# Mutations in a nanobody designed against a toxin-antitoxin translational repressor

The target is the cytotoxic translational repressor of a toxin-antitoxin stability system from Fretibacterium.

Target sequence: MMWTVTVMPTAEKQLARIPNPDKGRILAAIVALEDGIEGRDVRPLAGGRDYRLRVGKWRVLMDVDDENLAIYINRVGPRGDVYK

Starting nanobody binder, numbered sequentially along the chain: QVQLQESGGGLVQPGGSLRLSCAASGRTGSLKYMGWFRQAPGKGREFVASIKWSSGSTDYTDSVKGRFTISRDNAKNTMYLQMNNLKPEDTATYYCARSLVRLLLIDDPDEVHWGQGTQVTVSS

A model of the two together, with the target as the first chain:
Amino acid sequence: MMWTVTVMPTAEKQLARIPNPDKGRILAAIVALEDGIEGRDVRPLAGGRDYRLRVGKWRVLMDVDDENLAIYINRVGPRGDVYK
Amino acid sequence: QVQLQESGGGLVQPGGSLRLSCAASGRTGSLKYMGWFRQAPGKGREFVASIKWSSGSTDYTDSVKGRFTISRDNAKNTMYLQMNNLKPEDTATYYCARSLVRLLLIDDPDEVHWGQGTQVTVSS
């Protein structure tokens, strides 16, 4: 089943500031979510329906909408910063 | 995965025209951003033009403004680059690209999906 992945404006700005090769690795991992989250390093966040994807030292916060097969990438950052 | 196939390159004299095509297949829903990069021998890949798939909004590098036009056909999942008034400095391999983010934000070829490339040679 094919998922629609949308990188939201905040996450896009955060990605633009990340130096390569990490930026490229993160983008590749986000593109791979178009095939779904199964088999990926994805965990639910405590107290919500949001999820995080781990890419090395980086975290990708996302909203997973199973009903519409849509994933929204809300934030990208290092572990300590991405949650707030 | 999306698969990208470029076509339409060739040999042309200065002042001539070519139209490049990029057909997207496989995962073609929500293409987001598509565009063209080019690479001359011994140089890095450089941004040429992009189109936001949903709106048709376009961006161009300065050296091609007024000469190149990017467009798309949603029904065919195909993007085009009309290249007019071609100059020797336009000689390069042209690559079709797809990204979930604006292509102007791409610094490195490893950040996007690429086609195999099509050669454009502008020589007398």

All structures and effects described here come from computational predictions assessed at the binding interface, and none is measured.

1. Relative to the starting design, D to E at position 110 in CDR3 makes the nanobody an equivalent predicted binder of the target. D110 only grazes target G24, and the longer glutamate finds no stable partner. Elsewhere, binder D107 gains a hydrogen bond to target N20, while binder R27 stops packing against target E34. The starting design remains the running best.

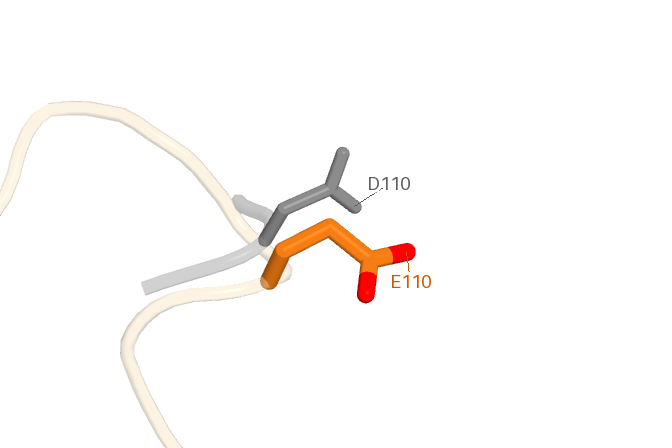
D to E at binder position 110, with the old side chain in gray and the new one in orange; target residues, blue in these close-ups, are too distant to be drawn here. Dashes in these pictures mark polar contacts in a single prediction; the discussion ignores those that don't recur across predictions.

2. In this model, V to Q at position 101, I to P at 106 and D to N at 107 appear to leave the binder much worse at binding the target, with no reliable docked structure. In the running best, V101 packs against target V7, E12 and L27, I106 brushes target K23 and L27, and D107 forms a salt bridge with that lysine. The mutations put a polar amide on a largely greasy patch, constrain the CDR3 backbone and remove a charge. Any of these could be responsible, and none is kept.

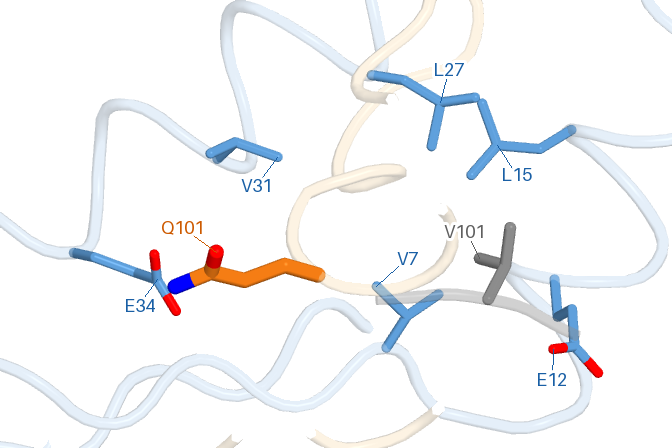
V to Q at binder position 101, laid onto the earlier design's pose, with target V7, E12, L27 and V31.

3. Combining D to S at position 107, D to E at 110 and E to I at 111 within CDR3 is predicted to strongly favor binding. Previously, D107 and E111 both form salt bridges with target K23, and E111 also hydrogen-bonds to target N20. Now S107 merely skims N20 and I111 has no lasting contact. E110 takes over the hydrogen bond and salt bridge, and packs against target N20, K23 and G24. Binder V112 also gains packing on the helical target residues A28 and V31.

Since E110 alone is neutral in round 1, the gain seems to require one or both of its companions. Thinning out the acidic cluster may let the loop settle closer to the helix. This variant becomes the running best.

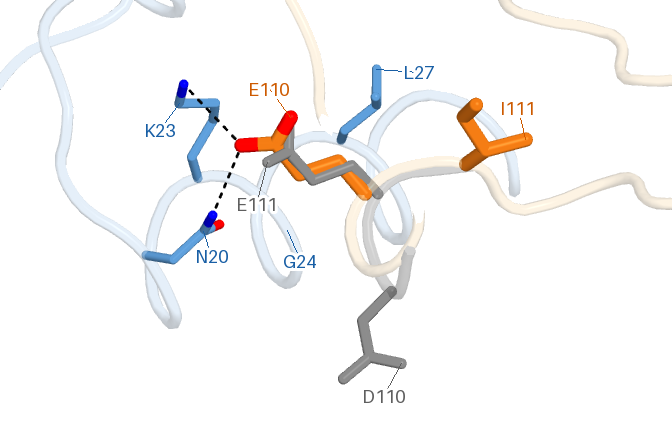
D to E at binder position 110 and E to I at 111, with target N20, K23, G24 and L27.

4. Relative to the running best, L to F at position 100 makes the nanobody a much poorer predicted binder, and no convincing complex forms. L100, in CDR3, packs between V5 on a target strand and I30 and V31 on a target helix. Phenylalanine is also hydrophobic, so the likely difficulty is fitting a larger, flat ring where a branched chain sits. Leucine stays.

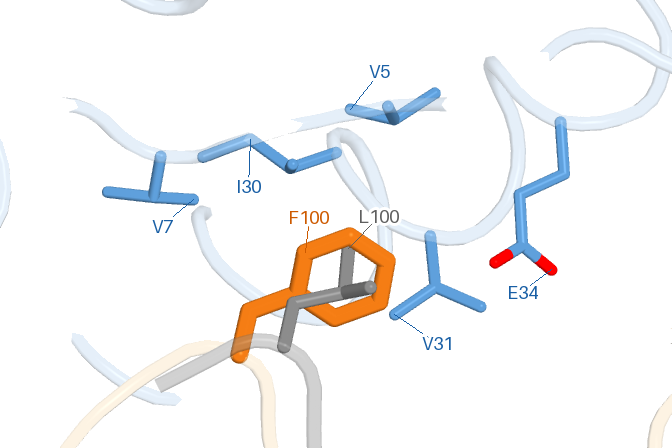
L to F at binder position 100, with target V5, V7, I30, V31 and E34.

5. In this model, V to S at position 101, S to R at 107 and V to L at 112 appear to leave the binder far worse at binding, without a dependable pose. Serine offers little to replace the packing of V101 on target V7, E12 and L27. Arginine at 107, which lies by target N20, could bring positive charge near target K23, and leucine may crowd the contact of V112 with target A28 and V31. These effects cannot be separated, and the set is dropped.

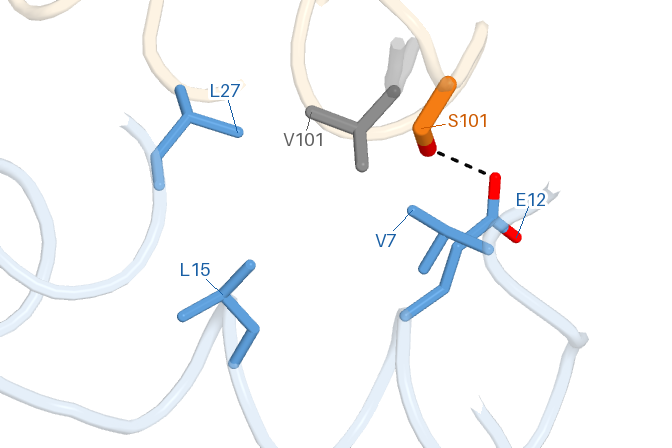
V to S at binder position 101, with target V7, E12, L15 and L27.

6. E to R at position 110 within the binding region is expected to strongly disfavor binding, and the model cannot place the binder with confidence. E110 hydrogen-bonds to target N20 and pairs with target K23. Reversing its charge presumably replaces attraction to the lysine with repulsion, while adding bulk. The running best is unchanged.

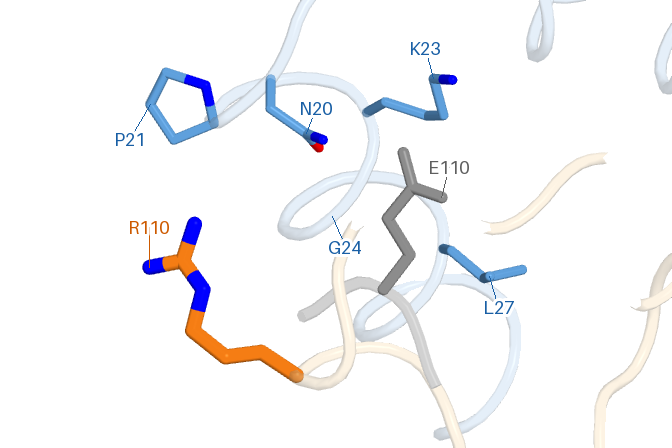
E to R at binder position 110, laid onto the earlier design's pose, with target N20, K23, G24 and L27.

7. Relative to the running best, K to I at position 32 in CDR1 yields a far poorer predicted binder, with no well-defined binding mode. K32 hydrogen-bonds to T6 on the target strand. Isoleucine is shorter, branched near the backbone and unable to hydrogen-bond through its side chain, which suggests that this site needs a polar group with some reach. Lysine is retained.

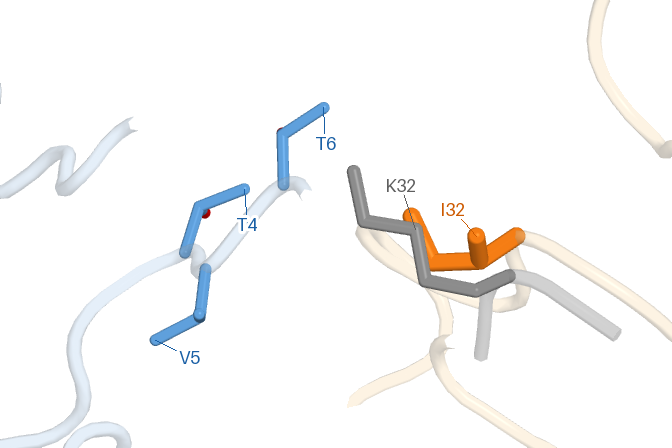
K to I at binder position 32, with target T4, V5 and T6.

8. In this model, L to W at position 100 appears to leave the binder much worse at binding, and its placement is uncertain. Tryptophan is bulkier still than the phenylalanine of round 4. Together, these single mutations suggest that the space L100 occupies among target V5, I30 and V31 is too tight for an aromatic ring. The mutation is discarded.

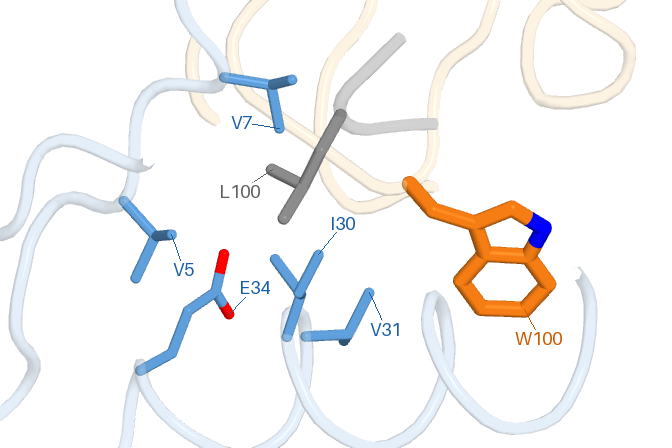
L to W at binder position 100, with target V5, V7, I30, V31 and E34.

9. Introducing S to Y at position 30, V to M at 101 and H to Y at 113 is predicted to strongly disfavor binding, and no credible pose emerges. S30 in CDR1 lightly touches target T4 and E34, while H113 in CDR3 lightly touches target V31 and E34, so tyrosines might crowd this edge. Methionine keeps position 101 hydrophobic but may not fit against target V7 and L27 as compact valine does. No single cause can be assigned, and the running best stands.

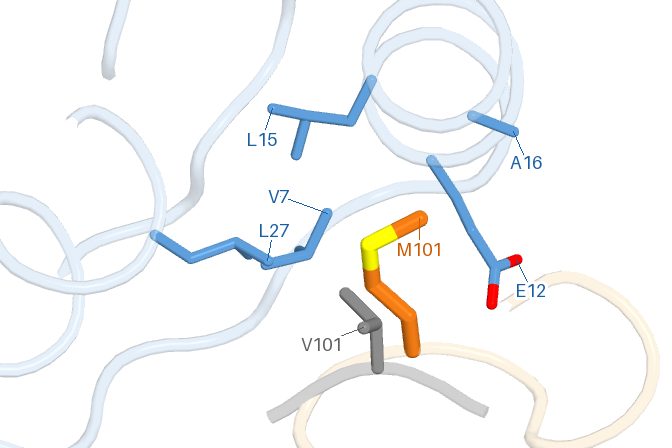
V to M at binder position 101, with target V7, E12, L15, A16 and L27.

10. Relative to the running best, L to V at position 105 in CDR3 makes the nanobody a poorer predicted binder. L105 packs against target E12, whereas valine packs against target A16 instead. The shorter side chain probably cannot reach the nonpolar stem of the glutamate, and the alanine contact does not seem to compensate. Leucine is kept.

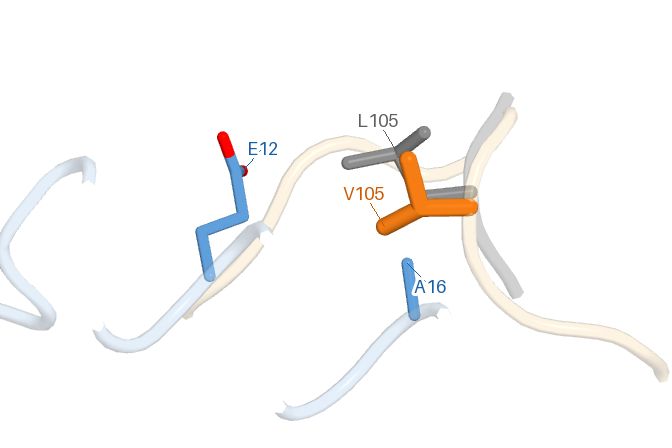
L to V at binder position 105, with target E12 and A16.

11. In this model, K to R at position 32, L to F at 100 and R to S at 102 appear to leave the binder far worse at binding, with no trustworthy complex. The mutations affect the hydrogen bond to target T6, the packing on target V5, I30 and V31, and the packing of R102 on target E12, to which R102 also makes a backbone hydrogen bond. F100 alone has a similar effect in round 4, so little can be learned about the other mutations. None is carried forward.

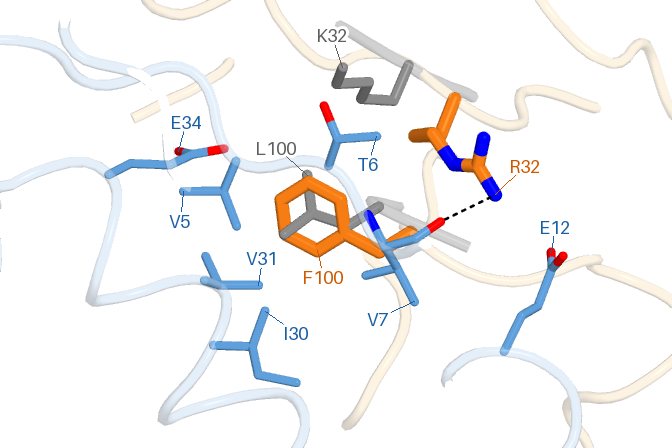
L to F at binder position 100 and K to R at 32, with target V5, T6, E12, I30 and V31.

12. I to L at position 106 within CDR3 is predicted to favor binding. In the running best, I106 packs on target L27, whereas leucine only brushes target K23 and L27. The contacts therefore do not explain the gain, although moving the branch point away from the backbone might ease the loop's conformation. The L106 variant becomes the running best.

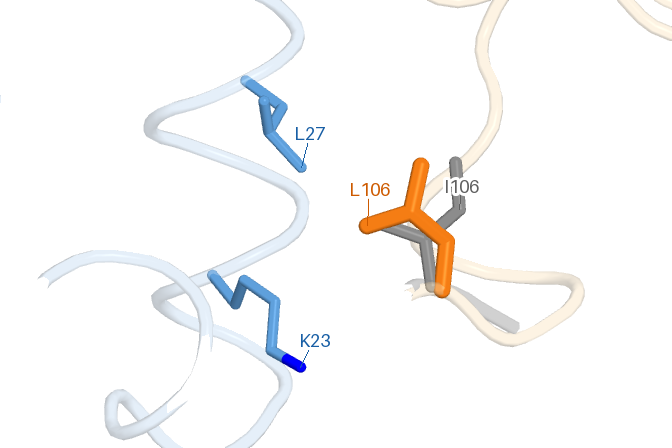
I to L at binder position 106, with target K23 and L27.

13. Relative to the running best, K to Q at position 32, L to A at 104 and E to D at 110 make the nanobody a better predicted binder. Q32 hydrogen-bonds to the backbone of target V5, replacing the bond from lysine to target T6. Position 104 has no persistent target contact with either side chain. D110 keeps the hydrogen bond to target N20 and the salt bridge with target K23, but packs on target K23 and L27 rather than N20, K23 and G24. The shorter acid may draw the loop nearer the helix, though this round isolates no mutation. All three are carried forward.

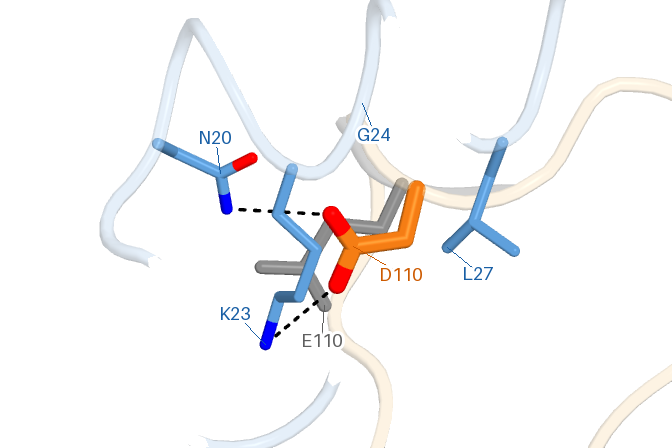
E to D at binder position 110, with target N20, K23, G24 and L27.

14. In this model, Y to F at position 33, L to S at 106 and D to N at 110 appear to leave the binder much worse at binding. The faint contacts of Y33 with target E12 and of L106 with target L27 disappear. N110 only grazes target K23 and L27, without the salt bridge or the hydrogen bond to target N20. Packing is also lost between binder L100 and target V5, binder V101 and target L27, and binder V112 and target A28. Losing the charge at 110 could loosen the whole loop, but the other mutations may contribute. The set is rejected.

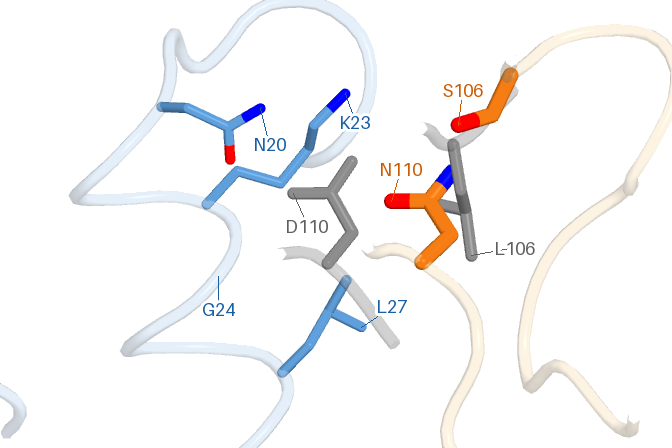
D to N at binder position 110 and L to S at 106, with target N20, K23, G24 and L27.

15. Combining R to S at position 27, Y to E at 33 and L to A at 100 is expected to strongly disfavor binding, and the model settles on no clear pose. R27 in CDR1 packs on target M2 and E34, hydrogen-bonds to the backbone of target W3 and forms a salt bridge with E34, a reach that serine lacks. Glutamate at 33 would put a like charge near target E12, and alanine would leave a gap beside target V5, I30 and V31. Each is a plausible liability, and the running best stays.

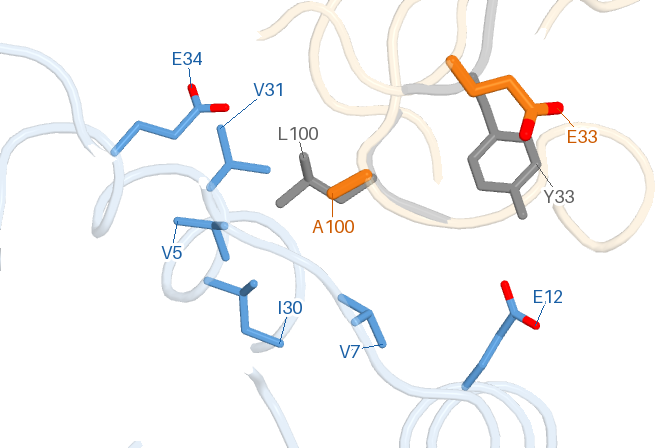
L to A at binder position 100 and Y to E at 33, with target V5, E12, I30 and V31.

16. Relative to the running best, D to E at position 110 makes the nanobody a much poorer predicted binder. Glutamate preserves the hydrogen bond to target N20 and the salt bridge with target K23, but packs on N20 in place of target L27. Binder R102 and L105 also lose their packing on target E12, as though the extra methylene displaces the loop. The same mutation is neutral in round 1 and part of a gain in round 3, so the preferred length evidently depends on the surrounding sequence. D110 remains.

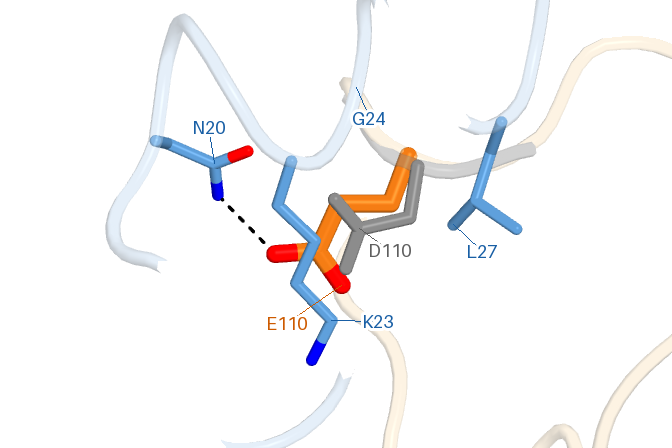
D to E at binder position 110, with target N20, K23, G24 and L27.

17. In this model, G to S at position 29, S to D at 107 and V to I at 112 appear to leave the binder worse at binding. S29 gains only a glancing contact with target M2. D107 brushes target N20 and K23 without recovering its original salt bridge. I112 packs on target A28 but loses the contact that valine makes with target V31, while binder L105 gains packing on target A16. The lost helix contact may matter, although it is not tested alone. These mutations are not kept.

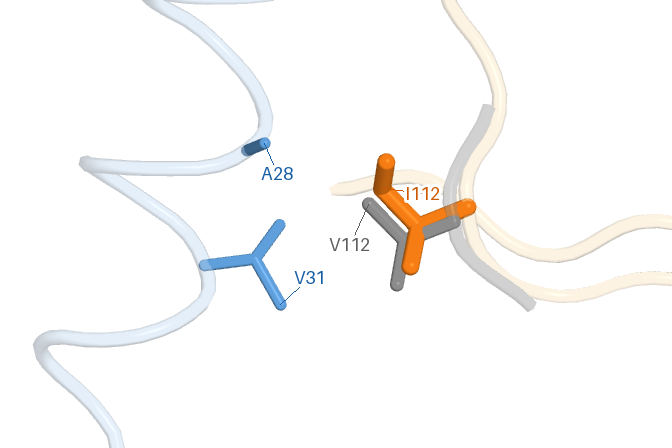
V to I at binder position 112, with target A28 and V31.

18. Introducing Q to Y at position 32, L to N at 100 and L to Q at 105 within the binding loops is predicted to strongly disfavor binding, leaving no reliable docked structure. A bulky ring replaces the glutamine that bonds to the backbone of target V5. Polar amides replace L100, which packs on target V5, I30 and V31, and L105, which packs on target E12. Burying asparagine among nonpolar residues is probably costly, but its share is unknown. The running best is unchanged.

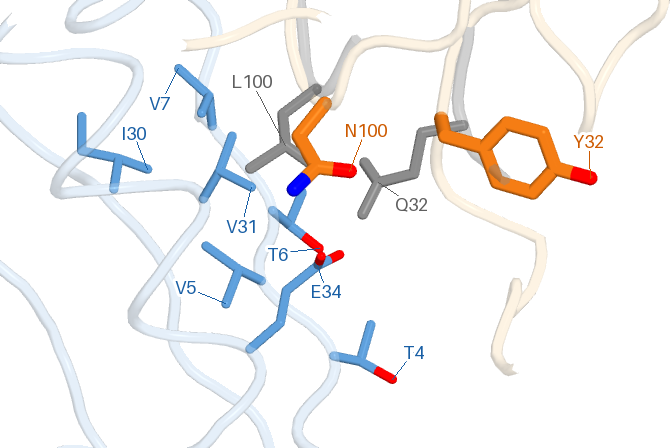
L to N at binder position 100 and Q to Y at 32, laid onto the earlier design's pose, with target V5, T6, I30 and V31.

19. Relative to the running best, Q to K at position 32 makes the nanobody a better predicted binder. The hydrogen bond to the backbone of target V5 gives way to the original one with target T6, which the longer, charged lysine may reach more comfortably. This suggests that the gain in round 13 arises despite Q32, and round 16 points to D110 as a likelier contributor. The mutation is kept.

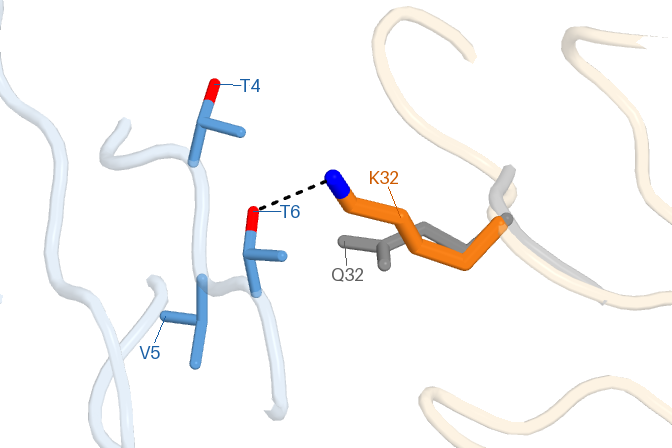
Q to K at binder position 32, with target T4, V5 and T6.

The design from round 19 is the best overall, with a confidently modelled interface and far better predicted binding than the start. It carries L to A at position 104, I to L at 106, D to S at 107 and E to I at 111, while positions 32 and 110 have returned to their starting residues.

Final sequence: QVQLQESGGGLVQPGGSLRLSCAASGRTGSLKYMGWFRQAPGKGREFVASIKWSSGSTDYTDSVKGRFTISRDNAKNTMYLQMNNLKPEDTATYYCARSLVRLALLSDPDIVHWGQGTQVTVSS

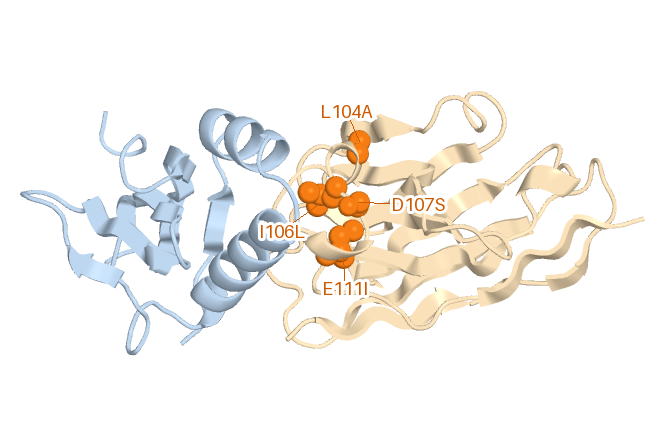
The whole final complex, with the target in pale blue, the binder in pale orange and the side chains that differ from the start as orange spheres.

The predictions favor a binder that covers the target's nonpolar strand and helix surface with modest aliphatic side chains. Binder L100 fits against target V5, I30 and V31, binder V101 against target V7, E12 and L27, and binder V112 against target A28 and V31. The evidence is firmest at position 100, since the valines are only changed alongside other residues. Beside this core, binder L105 and R102 pack on target E12, and leucine is preferred to isoleucine at binder position 106.

Around this core, the predictions favor complementary polar groups. Binder R27 and R98 form salt bridges with target E34, and R27 also pairs with target D35. Lysine at binder position 32 reaches target T6, with glutamine a weaker substitute. Target N20 and K23 are best served by an acid at binder position 110, specifically aspartate in the final loop, with neutral residues at 107 and 111 and with binder P109 resting on N20.

The clearest changes to avoid in the binder, according to these predictions, are aromatic rings at 100, a positive charge at 110, isoleucine at 32 and shortening to valine at 105. Even lengthening the acid at 110 is disfavored in the later loop, so a conservative mutation needs to be judged in the sequence that will carry it.